Researcher: This site asks a binder to cover hydrophobic helix and strand surfaces while satisfying the acidic side chains and backbone groups of neighbouring loops. It belongs to a PknH-like extracellular domain-containing protein from Mycobacterium.

The target sequence is: MAPINEITNTVAVYPDATAARGALNQLNATLDQCVSLHHTGYDFVLNKPDTQTLKLSSDGWIHLYTVKSSVLVSVGVLGIEPTEQVADRVLQTVTDRIK

The starting antibody Fv is: VH: QVQLVQSGAEVKKPGASVKVSCKGSGYSFKIYYIHWVRQAPGQRLEWIGEIRPRSGETKYNQKFKGRVTLTVDISASTAYMELSSLRSEDTAVYYCARTFRFPGRVPSLDIWGQGTLVTVSS VL: DVVMTQSPLSLPVTPGEPASISCRSSQSLVDLMGLTHLNWYLQKPGQSPQLLIYGVSNRFSGVPDRFSGSGSGTDFTLKISRVEAEDVGVYYCMQSLTLPFTFGQGTKVEIK

Predicted structure:
């Protein structure tokens, strides 16, 4: 398998904003547990830059989760530099399309 | 083409040390963990340890407590395994292999080096 | 350490026939995100191991679709729908949930 330069994004639509925020909070809680158990694959830094955003980062990749309205947006950037700027730009582009 | 290329076979006496190299090419060396695995004749594969190239952080199988040291030279895209106080039971083929760690993917050893035979004989 | 147990340890096959290899782990390989950390490798004669299947059922790039994986929790199966001569070698399951990574004993597949 060759090294991957990759940008991924997904959206999940919820019944309302409360449900979307709840999904983000549940994801945060689950990832915190995975990191604390030291299972392999969970060796990343987990930050919450604001109340609606979750940031996972490690060597050569960033994964952002954010909520806007009733939508949970996921952006992953792998192997592309500057990694954080690319991730932020993609996230902004996707969220700008959400009312 | 993604490759891990290891140094050549070694013959050592008991009590000596061996240092095996593993050079990565065709990929971003610093974002993949390097693992070391050995296979003694007729035995199953045995994990030795891992190193995270960007930080130098290591984790070792307790079975090798104090005898193994993993290092990396990022600028040369090369990882090293040093095994000291060699015994005859350390005779094995030693492999390096890489893993990528990313949320939503199961860690696996996707690319392996060709192996380095280390023979320990009196 | 998680113990991985394979059966059978030797599997002579006739070309064109199916083959099935079992792997059992001493504890669940499912993480809290629902991923199952079971992988399969093939070591062809004189070669280093190569990844076939990761995460129970996902074929690695370039692996033919005659290889399939299944299972859950602690019980896993690798199937080859029609064995070819190039499939001979030793097959290993491996868990990557916790360190140390641990391998099964291997299943030697050979043409009879």
């Amino acid at each position: 398998m060759a090294p991957i330069n990759e940008i991924t994004n997904t959206v999940a639509v919820y019944p309302d904003a409360t449900a979307a925020r709840g999904a983000l909070n549940q994801l945060n809680a689950t990832l915190d547990q995975c990191v604390s158990l030291h299972h392999t694959g969970y060796d990343f830094v987990l930050n919450k830059p604001d109340t609606q955003t979750l940031k996972l980062s490690s060597d050569g990749w960033i994964h952002l989760y954010t909520v806007k309205s009733s939508v949970l947006v996921s952006v992953g950037v792998l192997g592309i530099e500057p990694t954080e700027q690319v991730a932020d730009r993609v996230l902004q582009t996707v969220t700008d399309r959400i009312k | 083409q993604v490759q891990l290329v290891q140094s050549g076979a070694e013959v050592k006496k008991p009590g000596a040390s061996v240092k095996v190299s593993c050079k990565g090419s065709g990929y971003s060396f610093k974002i993949y963990y390097i693992h070391w695995v050995r296979q003694a004749p007729g035995q199953r594969l045995e994990w030795i340890g891992e190193i995270r190239p960007r930080s130098g952080e290591t984790k070792y199988n307790q079975k090798f407590k104090g005898r193994v040291t993993l290092t990396v030279d990022i600028s040369a895209s090369t990882a090293y395994m040093e095994l000291s106080s060699l015994r005859s039971e350390d005779t094995a083929v030693y492999y390096c292999a890489r893993t990528f760690r990313f949320p939503g993917r199961v860690p696996s050893l996707d690319i392996w080096g060709q192996g380095t035979l280390v023979t320990v004989s009196s | 350490d998680v113990v991985m147990t394979q059966s059978p340890l030797s599997l002579p096959v006739t070309p064109g026939e199916p083959a099935s290899i079992s792997c059992r782990s001493s504890q669940s390989l499912v993480d809290l995100m629902g991923l199952t950390h079971l992988n399969w490798y093939l070591q062809k004669p004189g070669q280093s191991p190569q990844l076939l299947i990761y995460g129970v059922s996902n074929r690695f790039s370039g692996v033919p679709d005659r290889f399939s994986g299944s299972g859950s929790g602690t019980d896993f199966t690798l199937k080859i729908s029609r064995v070819e001569a190039e499939d001979v070698g030793v097959y290993y399951c491996m868990q990557s949930l916790t360190l140390p990574f641990t391998f099964g004993q291997g299943t030697k597949v050979e043409i009879k």

How should I read the ranked variants?

Modeller: The structures are computer models, and every effect on binding is predicted from them, not measured. Each design is compared with the parent sequence, meaning the best so far. H: and L: mark the antibody's heavy and light chains, and unprefixed residues are the target's. Numbering is sequential along each chain.

Researcher: What does L to N at position L:35 do?

Modeller: It scores level with the parent sequence and is not kept. In this CDR-L1 position, leucine and asparagine both only graze Y42, which may be why polarity matters little.

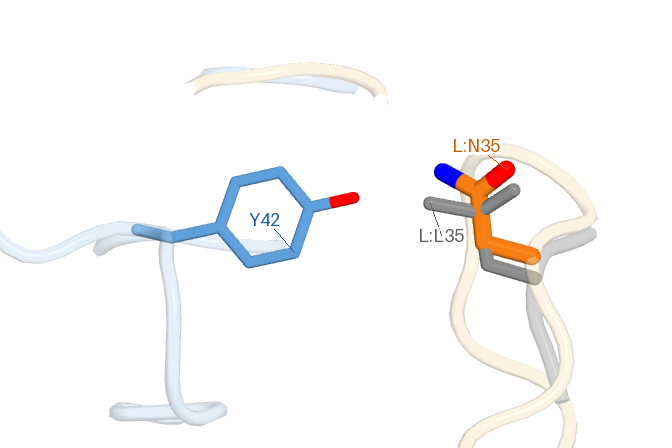
L to N at position L:35 is shown beside Y42, with the old side chain gray, the new one orange and target residues blue. The close-ups each come from a single predicted structure, whose polar contacts are dashed; the discussion ignores those that don't recur across predictions.

Researcher: What about Y to F at position H:33, F to Q at position L:60 and L to I at position L:97 together?

Modeller: Predicted stability is about the same, so the parent sequence stays. Without its hydroxyl, H:33 stops hydrogen bonding to D43. L:Q60 gives up the packing against M1, and H:R105 loses its salt bridge to E6. L:I97 preserves the contact with H39 and the backbone hydrogen bonding to T40. The contacts do not explain why the losses cost so little.

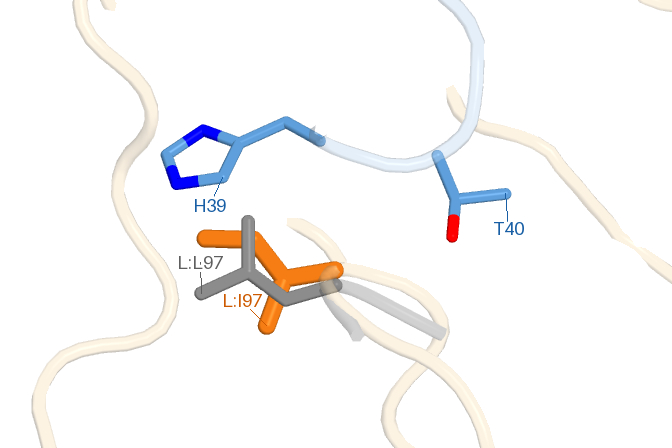
L to I at position L:97 is shown with H39 and T40.

Researcher: And G to A at position H:26, F to L at position L:60 and F to Y at position L:101?

Modeller: This design roughly ties, and none of its edits carries forward. H:26 loses only a glancing contact with P3. Leucine at L:60 still lies against M1, and tyrosine at L:101 against T40, so the replacements seem to do the same jobs.

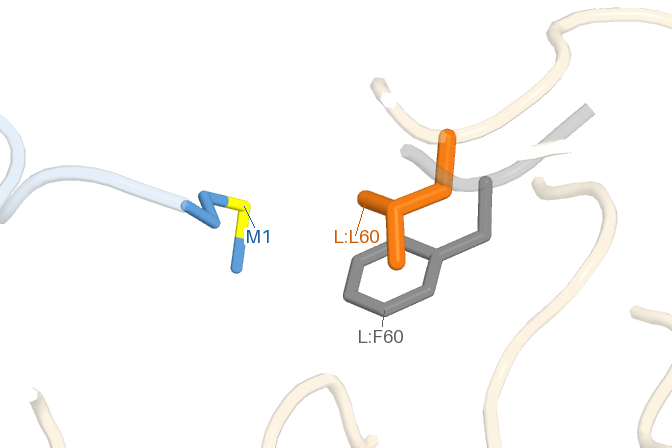
F to L at position L:60 is shown with M1.

Researcher: How does R to S at position H:101, in CDR-H3, fare?

Modeller: It is predicted to stabilize the complex and enters the parent sequence. The arginine lies along T40 and G41 and pairs with D43. Serine instead hydrogen bonds to the G41 backbone, keeping the backbone hydrogen bond to W61. H:R52 now forms a salt bridge with D43 and H:P107 meets G41, although H:P103 leaves F44. A small polar residue may give its neighbours room to settle around this target loop.

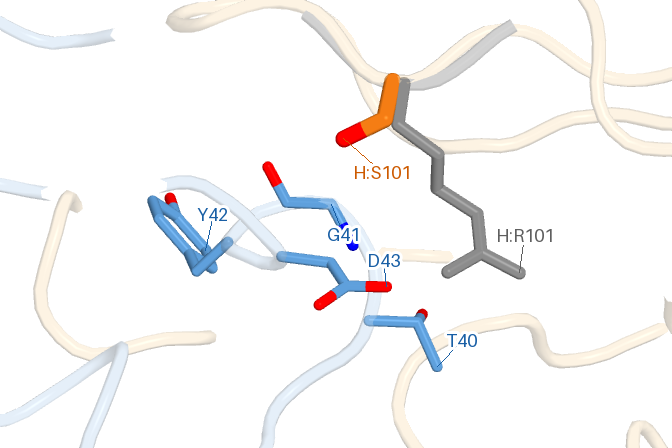
R to S at position H:101 is shown with T40, G41, Y42 and D43.

Researcher: What follows from I to D at position H:31?

Modeller: There is no clear predicted change, and isoleucine stays. Both residues rest against D59 and G60 from CDR-H1, but aspartate loses L78 and sits near the like charge of E81. Water may screen that repulsion.

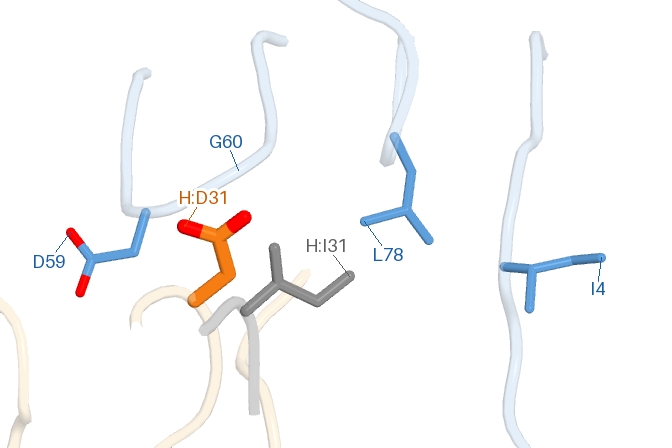
I to D at position H:31 is shown with I4, D59, G60 and L78.

Researcher: And L to N at position L:97, in CDR-L3?

Modeller: It scores alongside the parent sequence and is set aside. Leucine's packing against H39 and backbone bonding to T40 give way to a backbone hydrogen bond with H39, while H:Y33 gains packing against D43. These changes may offset one another.

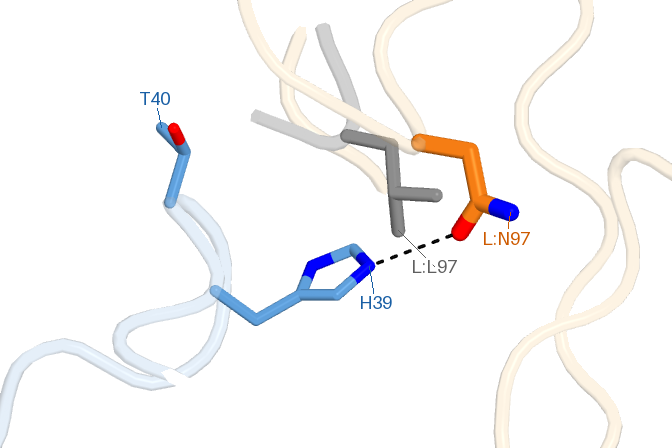
L to N at position L:97 is shown with H39 and T40.

Researcher: What does T to F at position H:99 do?

Modeller: The design scores far above the parent sequence and replaces it. Threonine has no lasting target contact, whereas phenylalanine reaches T40. Elsewhere, H:V2 gains packing against A2 and I4, and H:Y32 hydrogen bonds to the I4 backbone. H:R52 loses its links to D43 and S58, and H:S101 its bond to G41. The ring plausibly fills empty space and shifts how the antibody sits, outweighing those polar losses.

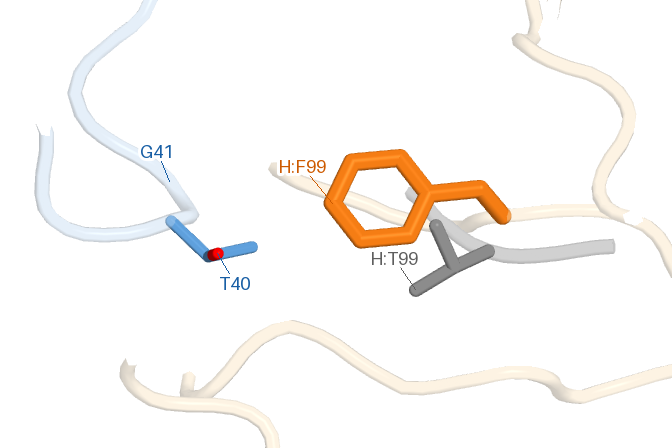
T to F at position H:99 is shown with T40 and G41.

Researcher: How about I to N at position H:31, R to S at position H:54 and T to Q at position L:98?

Modeller: Together they leave predicted stability about where it is, and are not kept. H:N31 still rests on D59 and G60. H:S54 hydrogen bonds to D59, replacing arginine's packing and bond to that residue's backbone, while L:98 remains peripheral. H:R52 regains S58, but the I4 contacts and the bond from H:S101 to W61 disappear, suggesting an even trade.

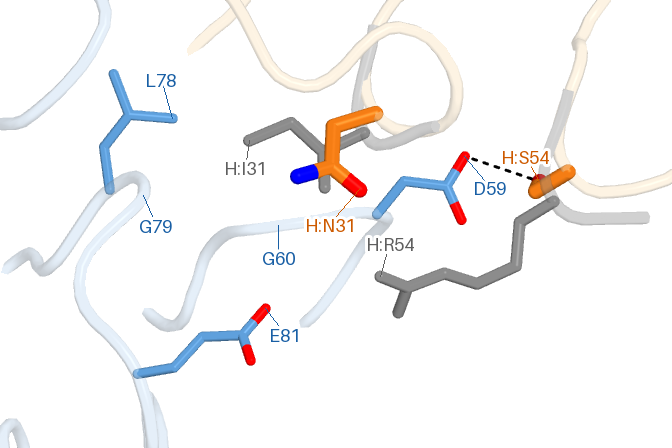
I to N at position H:31 and R to S at position H:54 are shown with D59, G60, L78 and E81.

Researcher: And I to Y at position H:31, R to A at position H:52 and R to H at position H:54?

Modeller: That combination is predicted to destabilize the complex greatly, so the parent sequence stands. H:Y31 adds a hydrogen bond to E81, and H:H54 still engages D59. However, H:A52 no longer reaches the target, and its salt bridge to D59 is gone. Stripping both CDR-H2 arginines from beside an acidic loop is a likely cause, though no single edit can be blamed.

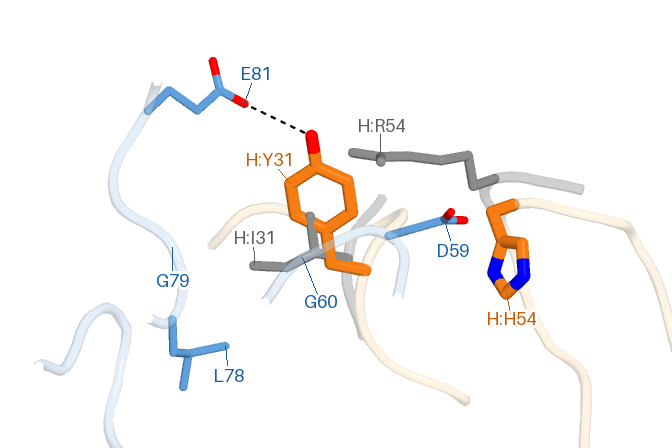
I to Y at position H:31 and R to H at position H:54 are shown with D59, G60, L78 and E81.

Researcher: What about I to D at position H:31, Y to K at position H:33 and H to Y at position L:37?

Modeller: This design scores above the parent sequence, and all three edits carry forward. H:K33 turns a hydrogen bond with D43 into a salt bridge, and H:R52 engages both the charge and the backbone of D43. L:Y37 brushes G41 and Y42 as well as T40, and L:S96 gains a backbone hydrogen bond to T40. The I4 contacts go, as does H:P107 against T40. H:D31 keeps D59 and G60 but lies near E81. Since that edit alone is neutral in an earlier background, positive charge around D43 is a likelier explanation, though its effect is not isolated.

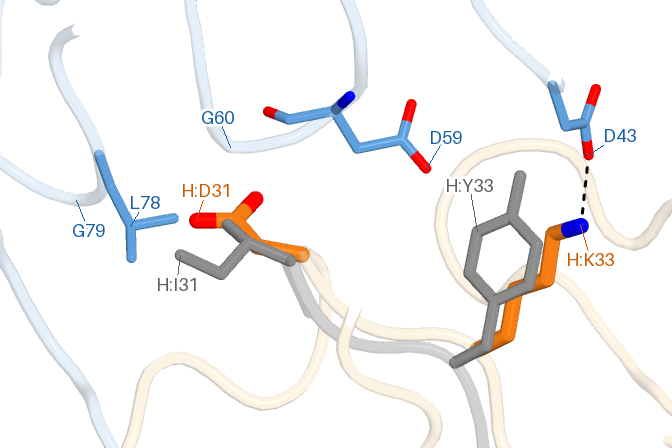
I to D at position H:31 and Y to K at position H:33 are shown with D43, D59, G60 and L78.

Researcher: On the light chain, what does D to N at position L:31 do?

Modeller: It is predicted to destabilize the complex, so aspartate stays. Asparagine retains the hydrogen bond to Y42, but both it and L:M33 lose their packing against that residue. H:R52 also loses the D43 backbone, while H:P107 moves from G41 to T40 and L:L97 gains a bond there. Aspartate may hold CDR-L1 more snugly around Y42 than the neutral amide does.

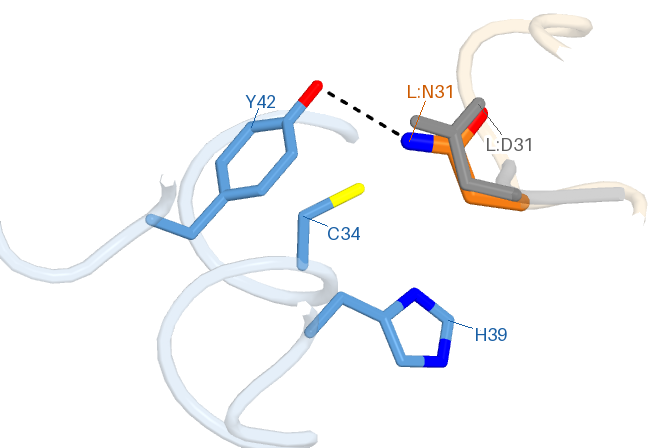
D to N at position L:31 is shown with C34, H39 and Y42.

Researcher: How does R to Y at position H:52 compare?

Modeller: It scores below the parent sequence and is dropped. Arginine forms salt bridges with D43 and D59 and hydrogen bonds to the D43 backbone. Tyrosine only touches and hydrogen bonds to D59, which H:D31 no longer rests against. H:R54 picks up a salt bridge to D59, apparently not enough to replace a positive charge between the acids. That also fits the design with alanine here.

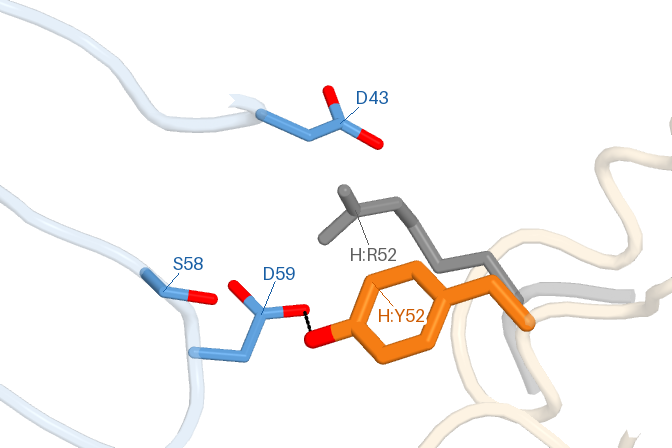
R to Y at position H:52 is shown with D43, S58 and D59.

Researcher: And F to W at position L:60?

Modeller: The prediction hardly moves, and phenylalanine stays. The larger ring covers P3 as well as A2. With glutamine and leucine also tolerated in combinations, this CDR-L2 contact with the start of the target chain seems undemanding.

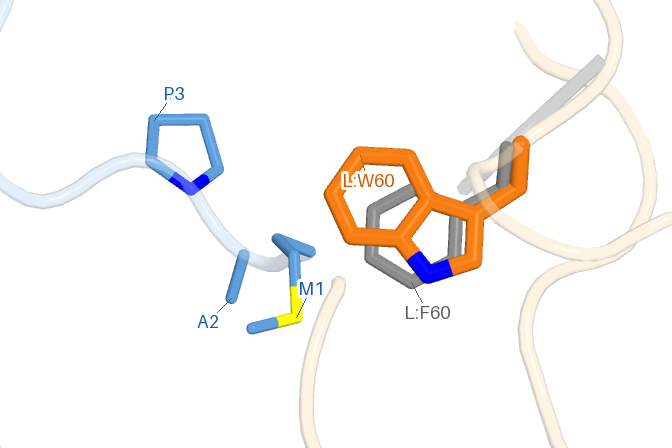
F to W at position L:60 is shown with M1, A2 and P3.

Researcher: What happens with L to Q at position L:99?

Modeller: It scores about even with the parent sequence, which is retained. Leucine sits against T40 while glutamine only skims it, and H:F99 loses its T40 packing too. This suggests that the predicted benefit of H:F99 involves more than that contact.

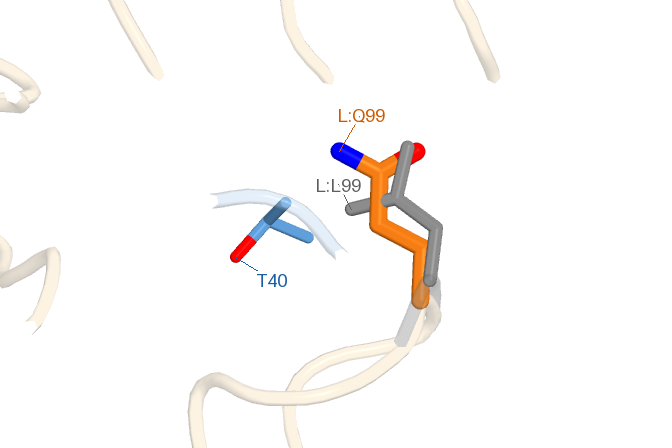
L to Q at position L:99 is shown with T40.

Researcher: What about P to F at position H:103?

Modeller: Predicted stability is essentially unchanged, so proline stays. Phenylalanine keeps L56, W61 and H63 and extends to L31, Y42, F44 and Y65. Its neighbours gain contacts with E6 and T40, but H:R52 loses the D43 backbone and H:F99 loses T40. Those losses, or giving up proline's rigidity, may cancel the extra burial.

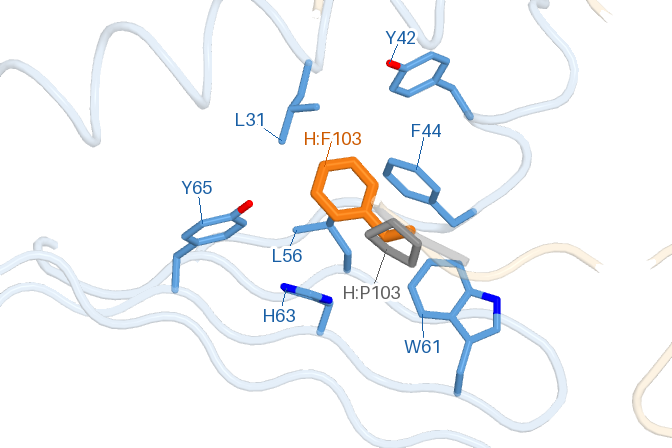
P to F at position H:103 is shown with L31, Y42, F44, L56, W61, H63 and Y65.

Researcher: And M to L at position L:33?

Modeller: It scores neither clearly above nor below, and methionine is kept. Branched leucine holds T30 and Y42 but falls short of L27 and L31, and H:R52 loses its bond to the D43 backbone. Methionine's longer reach along the helix appears dispensable.

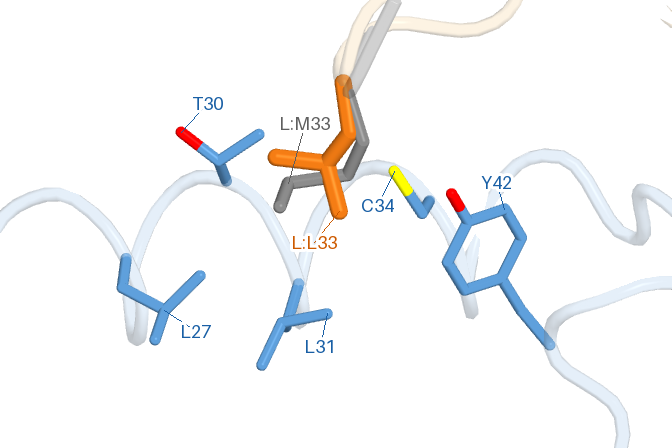
M to L at position L:33 is shown with L27, T30, L31, C34 and Y42.

Researcher: Which design is best overall?

Modeller: It combines I to D at position H:31, Y to K at position H:33, T to F at position H:99, R to S at position H:101 and H to Y at position L:37. It scores far above the start, and its interface is predicted with confidence, though real binding is unknown.

Its sequence is: VH: QVQLVQSGAEVKKPGASVKVSCKGSGYSFKDYKIHWVRQAPGQRLEWIGEIRPRSGETKYNQKFKGRVTLTVDISASTAYMELSSLRSEDTAVYYCARFFSFPGRVPSLDIWGQGTLVTVSS VL: DVVMTQSPLSLPVTPGEPASISCRSSQSLVDLMGLTYLNWYLQKPGQSPQLLIYGVSNRFSGVPDRFSGSGSGTDFTLKISRVEAEDVGVYYCMQSLTLPFTFGQGTKVEIK

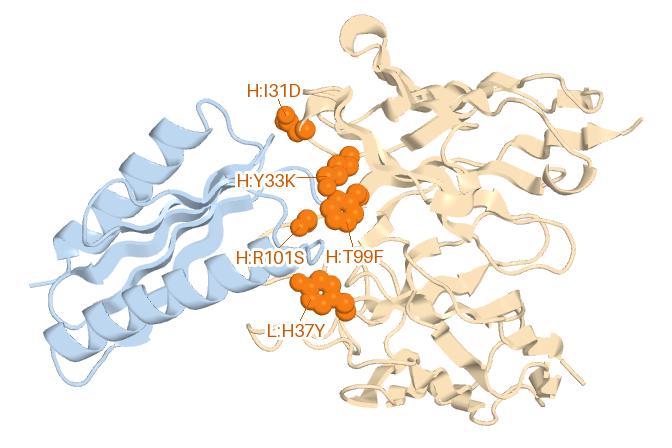
The whole final complex is shown with the target pale blue, the binder pale orange and the side chains that differ from the start as orange spheres.

Researcher: What does this target want from a binder?

Modeller: The predictions favor positive charge facing D43 and D59, from arginine at H:52 and, less certainly, lysine at H:33. Placement matters, because small, polar serine is preferred over arginine at H:101. They also favor a bulky aromatic residue at H:99, near T40, and aspartate at L:31, against Y42.

In the model, H:F100, H:F102 and H:P103 cover the strand surface around W61 and L78, while L:L32 and L:M33 cover the helix. Of these, only H:103 and L:33 are varied, and each accepts another hydrophobic residue. H:31, L:35, L:60 and L:97 appear tolerant, and larger rings at L:60 or H:103 bring no predicted gain. The predictions argue against replacing L:D31 with its amide or removing the charge at H:52, especially in a design that also loses H:R54.